Mutating a minibinder against SpoIIAA-like from Cytophagales

Target sequence: MKKEFKRPNGKEIYVTITFEKANDLVYVDWNGFLTVDQVKAGSEELLKIIKEVKCNKVLVDNRKVSGPWQAANEWYQTDWNPRAAKEGLSDMAVIMSDNIFTQLSLQGFTKATKGAYTVAIFNSEPDARKWLKEQVAVAK

Starting binder: MIVRKFSSFRALKESIEEDLRKVRTLEELAEVREQIFLEARQFFDEYSEDSPNSIFAYSEEEQERGYNLLNRLFKRARRELLRRLGAQ

Predicted complex (target, then binder):
């Protein structure tokens, strides 16, 4: 299953979400300069897919993201993260951007997510995938 | 850390360029990184279409270009610092 979500202009994809059944993970590929509304909308679609496919592992790719999105972190902490944990999300690996604004937003996200589910940050896709493979699923 | 205010993107950019020229250590680079983040965010928030100063607002595309330029300035400065430190 692969779903693409477009910006309001109808032309540009800001996030692609893929269930990798063989790897038992949901891959999230964010693209470009993201608004807070796009971050929220894409995260809601991610949660729908997590619930549908009943997957506890997410791989987030930030390598193509630019600019800041830290304004979404309070929403993640108070709204999305509790709901995602309730649906069974246990482990999220993030492939970091080399963009300083995105890096600092991610740093805030990690702090805001502490205690909800496990988040680990990586400089490379192979390392992120290896880490996810090694995580033991939590029954509840 | 003092978060300064700027009346134009050019003033913001020139101030950041000056800060980056003075960096001599990785610790100083990290401090300037955080300052760039806070000052750019304050600047674009103040000149957003939803702010009281909306007459001079920057569009999302203009903000993207501004953030991308500042990111490139930082990455260039980091690359130059690492080269200099590796040559010690």
């Amino acid at each position: 299953m692969k779903k693409e979500f477009k910006r309001p202009n109808g032309k540009e994809i800001y996030v692609t979400i893929t269930f990798e059944k063989a790897n038992d993970l949901v891959y999230v590929d964010w693209n470009g300069f993201l608004t807070v509304d796009q971050v929220k909308a894409g995260s809601e679609e991610l949660l729908k897919i997590i619930k549908e496919v009943k997957c506890n592992k997410v791989l987030v790719d930030n390598r193509k993201v630019s600019g800041p999105w830290q304004a979404a972190n309070e929403w993640y902490q108070t709204d999305w993260n509790p709901r995602a944990a309730k649906e069974g999300l246990s482990d999220m690996a993030v492939i970091m951007s080399d963009n300083i604004f995105t890096q600092l937003s991610l740093q805030g996200f990690t702090k805001a997510t502490k205690g909800a589910y496990t988040v680990a940050i990586f400089n490379s896709e192979p390392d992120a995938r290896k880490w996810l493979k090694e995580q033991v699923a939590v029954a509840k | 850390m003092i978060v300064r205010k700027f009346s134009s993107f050019r003033a913001l950019k020139e101030s950041i360029e000056e800060d980056l020229r003075k960096v001599r250590t990785l610790e100083e680079l990290a401090e300037v990184r955080e300052q760039i983040f806070l000052e750019a965010r304050q600047f674009f928030d103040e000149y957003s279409e939803d702010s009281p100063n909306s007459i001079f607002a920057y569009s999302e595309e203009e903000q993207e270009r501004g953030y991308n330029l500042l990111n490139r300035l930082f990455k260039r400065a980091r690359r130059e610092l690492l080269r200099r430190l590796g040559a010690q």

Every structure and outcome here is a computed prediction, not a laboratory measurement.

1. Does N71G+K75Y improve predicted binding, or is it a liability? It is predicted to be a large liability. In helix 3 of the starting binder, N71 rests against target N99 and F101 and hydrogen-bonds to the backbone of target I100, while K75 forms a salt bridge with target D98. Glycine removes the first side chain and tyrosine the charge of the second, and the binder can no longer be placed reliably on the target. Either loss could be responsible, as could glycine's tendency to loosen a helix. The starting binder remains the parent sequence.

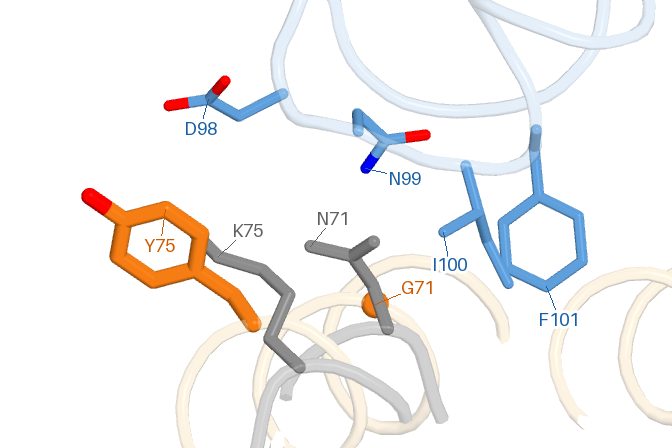
N71G+K75Y beside target D98, N99, I100 and F101, with old side chains in gray, new ones in orange and target residues in blue. These views use one predicted model apiece and draw its polar contacts as dashes; some don't hold up in repeat predictions, and the text doesn't count them.

2. Should I36M+E60R be considered a gain-of-binding variant? No, it is predicted to lose binding and is dropped. Binder I36, in helix 2, contacts target I100 and F101, whereas methionine keeps only I100. In helix 3, E60 just grazes target F33 and T35, and arginine settles against F33. Binder F37 also picks up target P68. The lost hydrophobic contact with F101 may outweigh these additions, though neither mutation is tested alone.

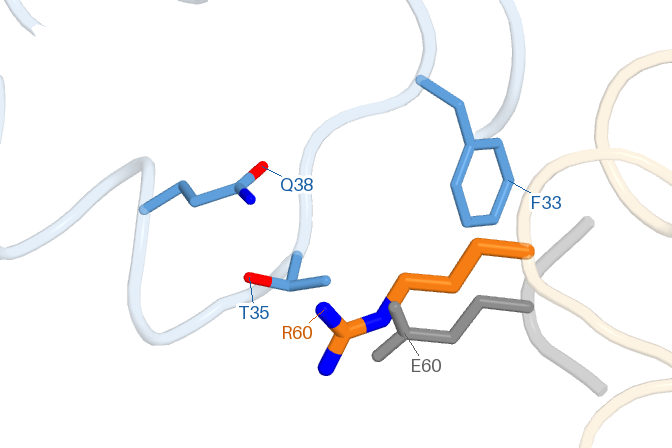
E60R beside target F33, T35 and Q38.

3. What would you expect N68H+F74I to do to the strength of binding, if anything? Probably weaken it greatly, so the parent sequence stays. Binder N68 brushes target S66 and N99, and histidine holds no lasting contact there. Binder position 74 touches target I100 as either phenylalanine or isoleucine. These small differences do not explain so large a fall, although beta-branched isoleucine may suit helix 3 poorly.

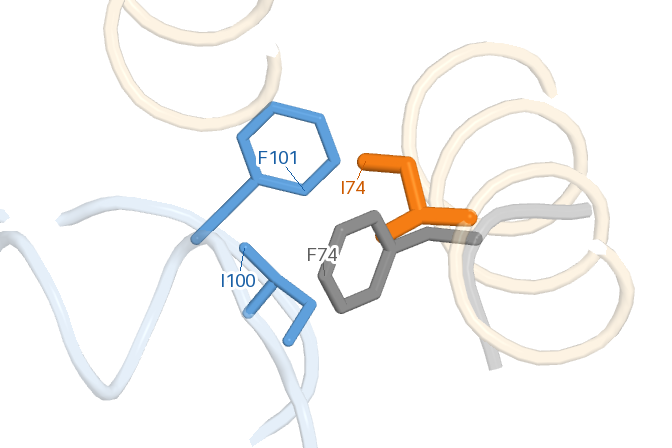
F74I beside target I100 and F101.

4. Does E46D improve predicted binding, or is it a liability? Neither; it is predicted to be neutral and is not adopted. The mutation shortens an acidic side chain in the binder's helix 2 while keeping its charge, and neither version is in steady contact with the target.

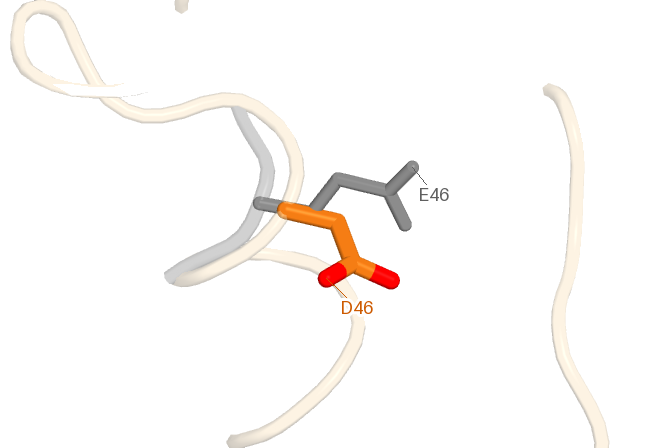
E46D, with no target residue near enough to draw.

5. Should Y67L+K75E be considered a gain-of-binding variant? No, it is predicted to lose a great deal of binding and is discarded. Binder Y67 lies against target F33, P68 and F101, a group of rings well suited to an aromatic partner, and leucine has less reach. K75E puts a negative charge where lysine pairs with the negative target D98. No dependable bound arrangement emerges, and lost packing and charge repulsion are both plausible causes.

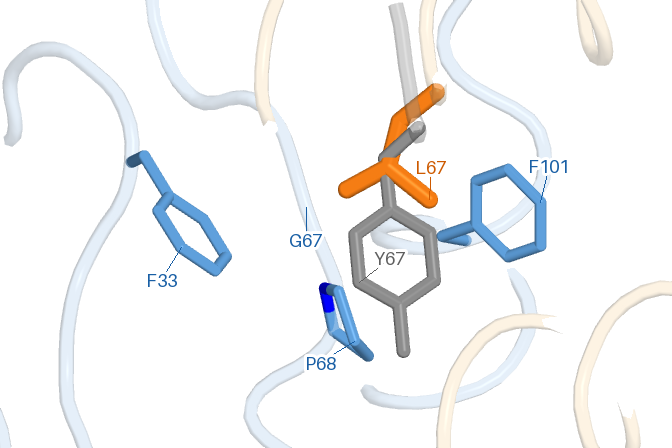
Y67L beside target F33, P68 and F101.

6. What would you expect E34L+E64N to do to binding? Probably weaken it, and the pair is set aside. Binder E34 skims target L104, while leucine has no consistent partner. At binder position 64, asparagine keeps the contact with target F33 and adds a hydrogen bond to target S66, and binder E60 gains contact with target T35. The contacts do not account for the decline, a reminder that an extra hydrogen bond need not make a better design.

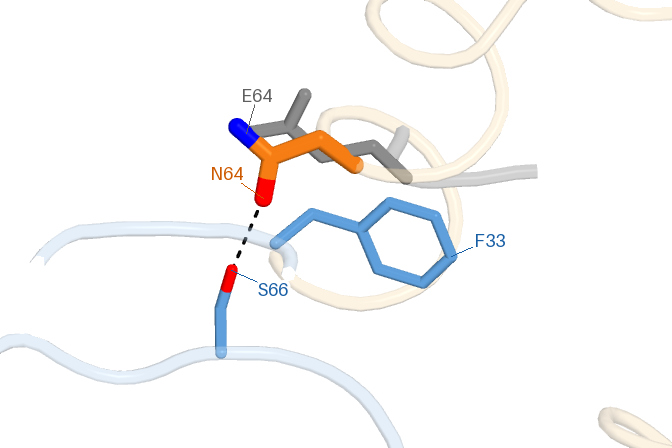
E64N beside target F33 and S66.

7. Does R33A improve predicted binding, or is it a liability? It improves predicted binding and enters the parent sequence. Binder position 33, in helix 2, touches target I100 both before and after. Isoleucine offers nothing to balance arginine's charge, so a likely reading is that alanine keeps the nonpolar contact without holding a long, charged chain against it. Alanine also favors a helical backbone.

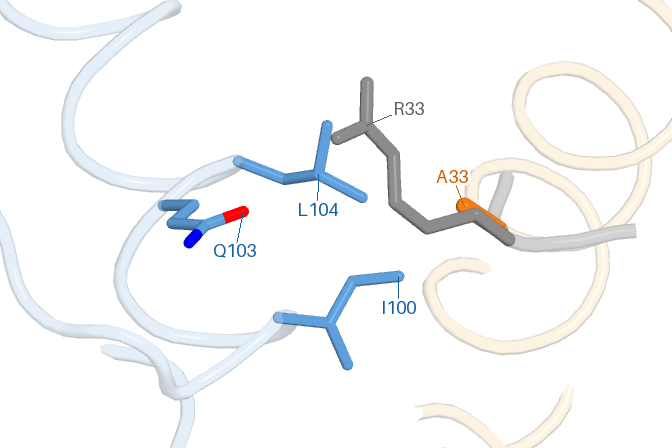
R33A beside target I100, Q103 and L104.

8. Should A33F+K75R be considered a gain-of-binding variant? No, predicted binding falls sharply, and the parent sequence keeps A33 and K75. These meet target I100 and D98 respectively, but with both replaced the binder's position becomes uncertain. Phenylalanine may crowd I100, or arginine, though still positive, may fit D98 less well than lysine. This round cannot separate the two.

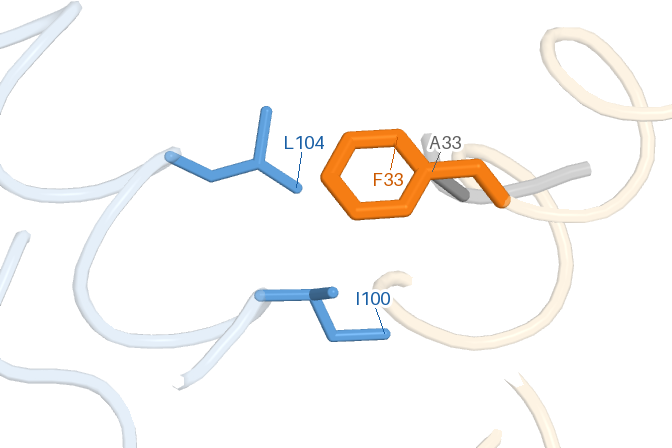
A33F beside target I100 and L104.

9. What would you expect E34L+A40G to do to binding, if anything? Probably nothing, and neither mutation is kept. Binder position 34 stays at the fringe of target L104. Glycine removes the methyl group with which binder A40 touches target F101, so that small contact appears dispensable, at least alongside E34L.

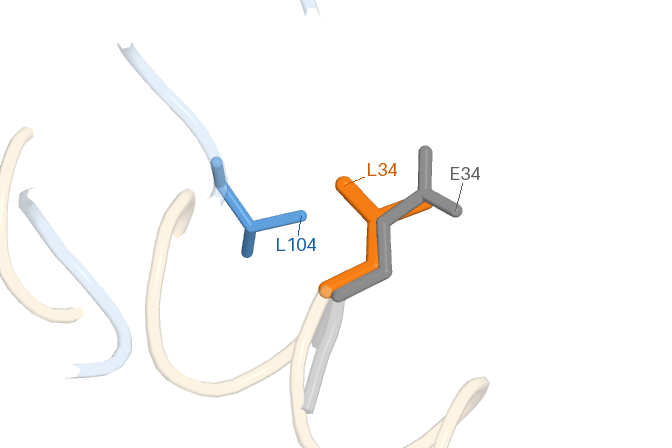
E34L beside target L104.

10. Does I36L+N71D improve predicted binding, or is it a liability? It improves predicted binding, and both mutations join the parent sequence. Binder I36 by now rests only on target F101, as does the leucine replacing it. Aspartate at 71 preserves asparagine's contacts with target N99 and F101 and its hydrogen bond to the target I100 backbone, while binder K75 fits more closely against target D98. A carboxylate can be a strong acceptor for a backbone NH, and leucine suits helices better than isoleucine, so either mutation could contribute.

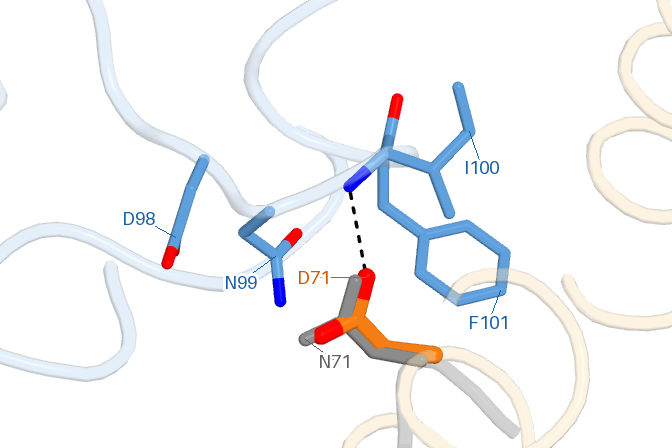
N71D beside target D98, N99, I100 and F101.

11. Should F74Y be considered a gain-of-binding variant? No, predicted binding is about the same, and the binder keeps F74. Either aromatic ring lies against target I100, and tyrosine's added hydroxyl finds no new partner on the target.

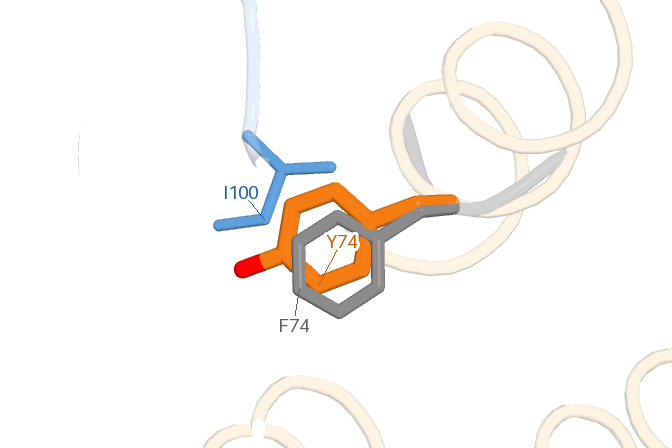
F74Y beside target I100.

12. What would you expect K22R+R41I to do to the strength of binding? Probably strengthen it, and both mutations pass into the parent sequence. Binder position 22, in helix 1, has no steady target contact with either side chain. In helix 2, R41 at this stage only grazes target Q70, whereas isoleucine sits against target P68. Matching a compact hydrophobic group to the proline ring is the more visible explanation, but a contribution from K22R cannot be excluded.

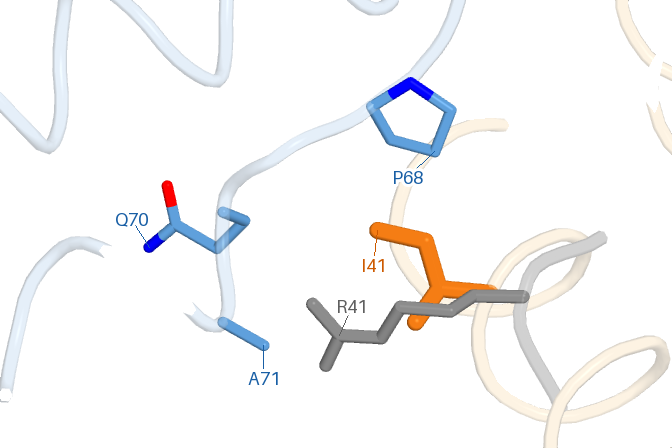
R41I beside target P68, Q70 and A71.

13. Does D71W+F74L improve predicted binding, or is it a liability? It is a large predicted liability and is rejected. In the parent sequence, D71 hydrogen-bonds to target N99 and to the backbone of target I100. Tryptophan spreads across target D98 through F101 but makes neither bond, and leucine at 74 scarcely reaches I100, which phenylalanine contacts well. Binder A40 also loses target F101, and binder K75 loses both its packing and its salt bridge with D98. The bulky ring may disrupt a close polar fit, with the smaller leucine perhaps adding to the cost.

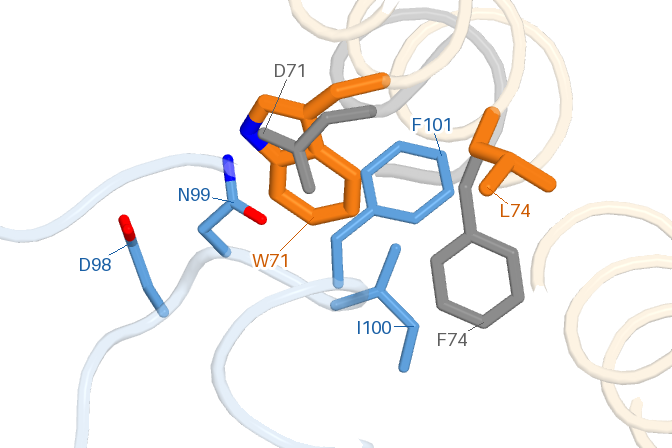
D71W+F74L beside target D98, N99, I100 and F101.

14. Should Y67N be considered a gain-of-binding variant? No, the predicted loss of binding is large, and Y67 stays. The binder's tyrosine spans target F33, P68 and F101, while the small, polar asparagine reaches only F101. The hydrogen bond from binder D71 to target N99 disappears too. This single mutation isolates position 67 and suggests that its ring both covers a hydrophobic patch and steadies the neighboring polar contacts, which also fits round 5.

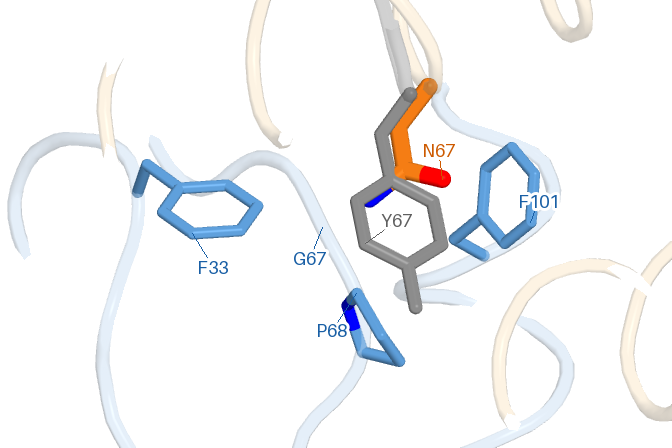
Y67N beside target F33, P68 and F101.

15. What would you expect L70A+F74Y to do to binding, if anything? Probably nothing, so the parent sequence is unchanged. Alanine at binder position 70 still touches target F101, and tyrosine at 74 still meets target I100. Since F74Y alone is neutral in round 11, the extra bulk of L70 seems to add little.

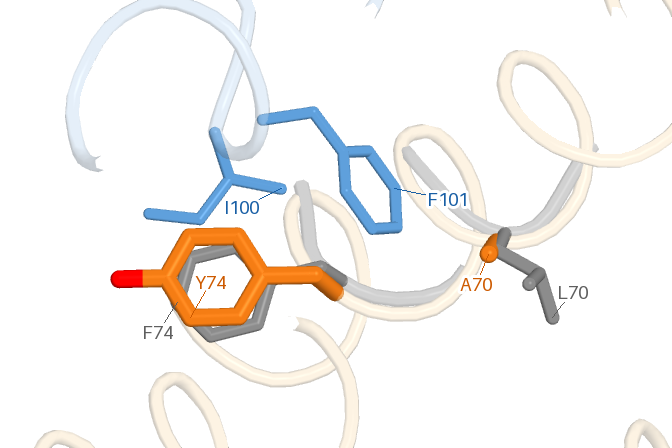
L70A+F74Y beside target I100 and F101.

16. Does F37T+I41F improve predicted binding, or is it a liability? It is predicted to be a serious liability and is left behind. Binder F37 covers target Q70, F101 and L104, and threonine keeps only the latter two. At binder position 41, phenylalanine contacts Q70 but gives up isoleucine's hold on target P68. Moving the aromatic ring one turn along helix 2 apparently fits this surface less well, though each mutation's share is unknown.

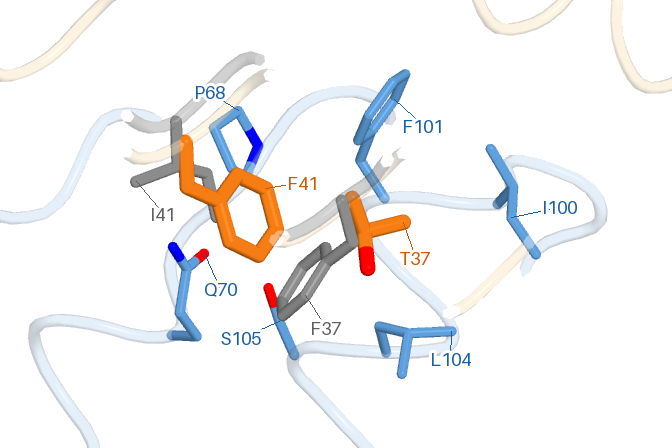
F37T+I41F beside target P68, Q70, F101 and L104.

17. Should E34F be considered a gain-of-binding variant? No, it is predicted to be neutral and is not carried forward. Like glutamate, phenylalanine at binder position 34 only brushes target L104. Binder F37 gains a contact with target S105 without evident benefit. Position 34 seems too peripheral for extra hydrophobic bulk to help.

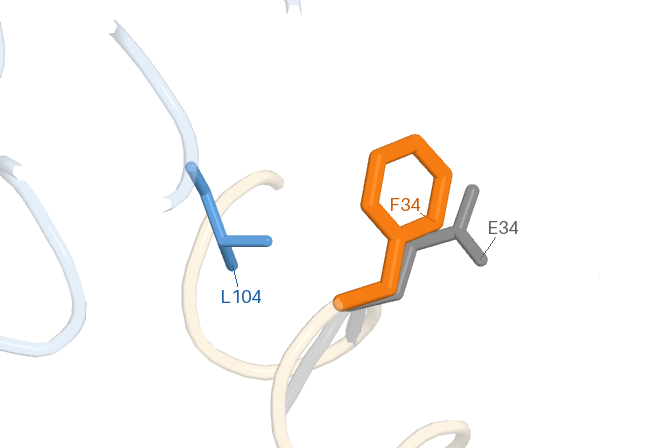
E34F beside target L104.

The best design overall carries K22R+R33A+I36L+R41I+N71D, from rounds 7, 10 and 12. Its predicted binding is far better than that of the starting binder, and its interface is modelled with confidence.

Final binder: MIVRKFSSFRALKESIEEDLRRVRTLEELAEVAEQLFLEAIQFFDEYSEDSPNSIFAYSEEEQERGYNLLDRLFKRARRELLRRLGAQ

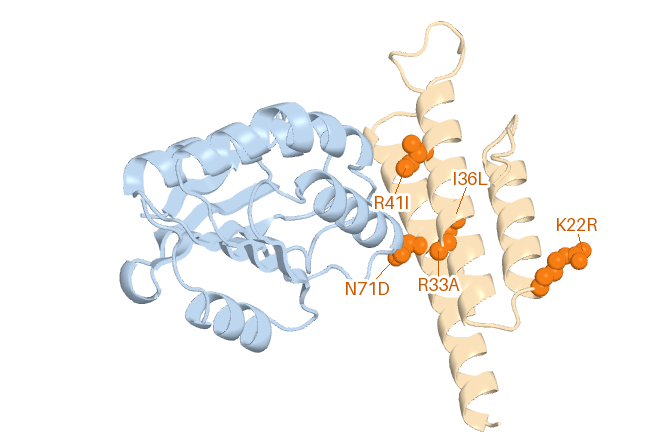
The whole final complex, with the target in pale blue, the binder in pale orange and the side chains that differ from the start as orange spheres.

What does this target want from a binder? The predictions favor two helices that cover the hydrophobic surface formed by target I100, F101 and L104 on a helix and F33 and P68 in loops. Binder Y67 has the clearest support, its aromatic ring spanning target F33, P68 and F101. The binder's F37 and an aromatic residue at 74, either phenylalanine or tyrosine, also appear favored, although the losses there come from paired mutations. Around these rings, the better designs use aliphatic side chains: a small alanine at 33 against target I100, leucine at 36 against F101 and isoleucine at 41 against P68.

At the polar edge, the predictions favor a short hydrogen-bond acceptor at binder position 71, aspartate in the best design, facing target N99 and the I100 backbone, along with lysine at 75 to pair with target D98. Binder positions 34, 40, 46 and 70 each tolerate some change. The clearest thing to avoid is shrinking Y67. Paired mutations also argue against glycine or tryptophan at 71, replacing K75, putting a bulky ring at 33 or 41, and removing the ring at 37 or 74.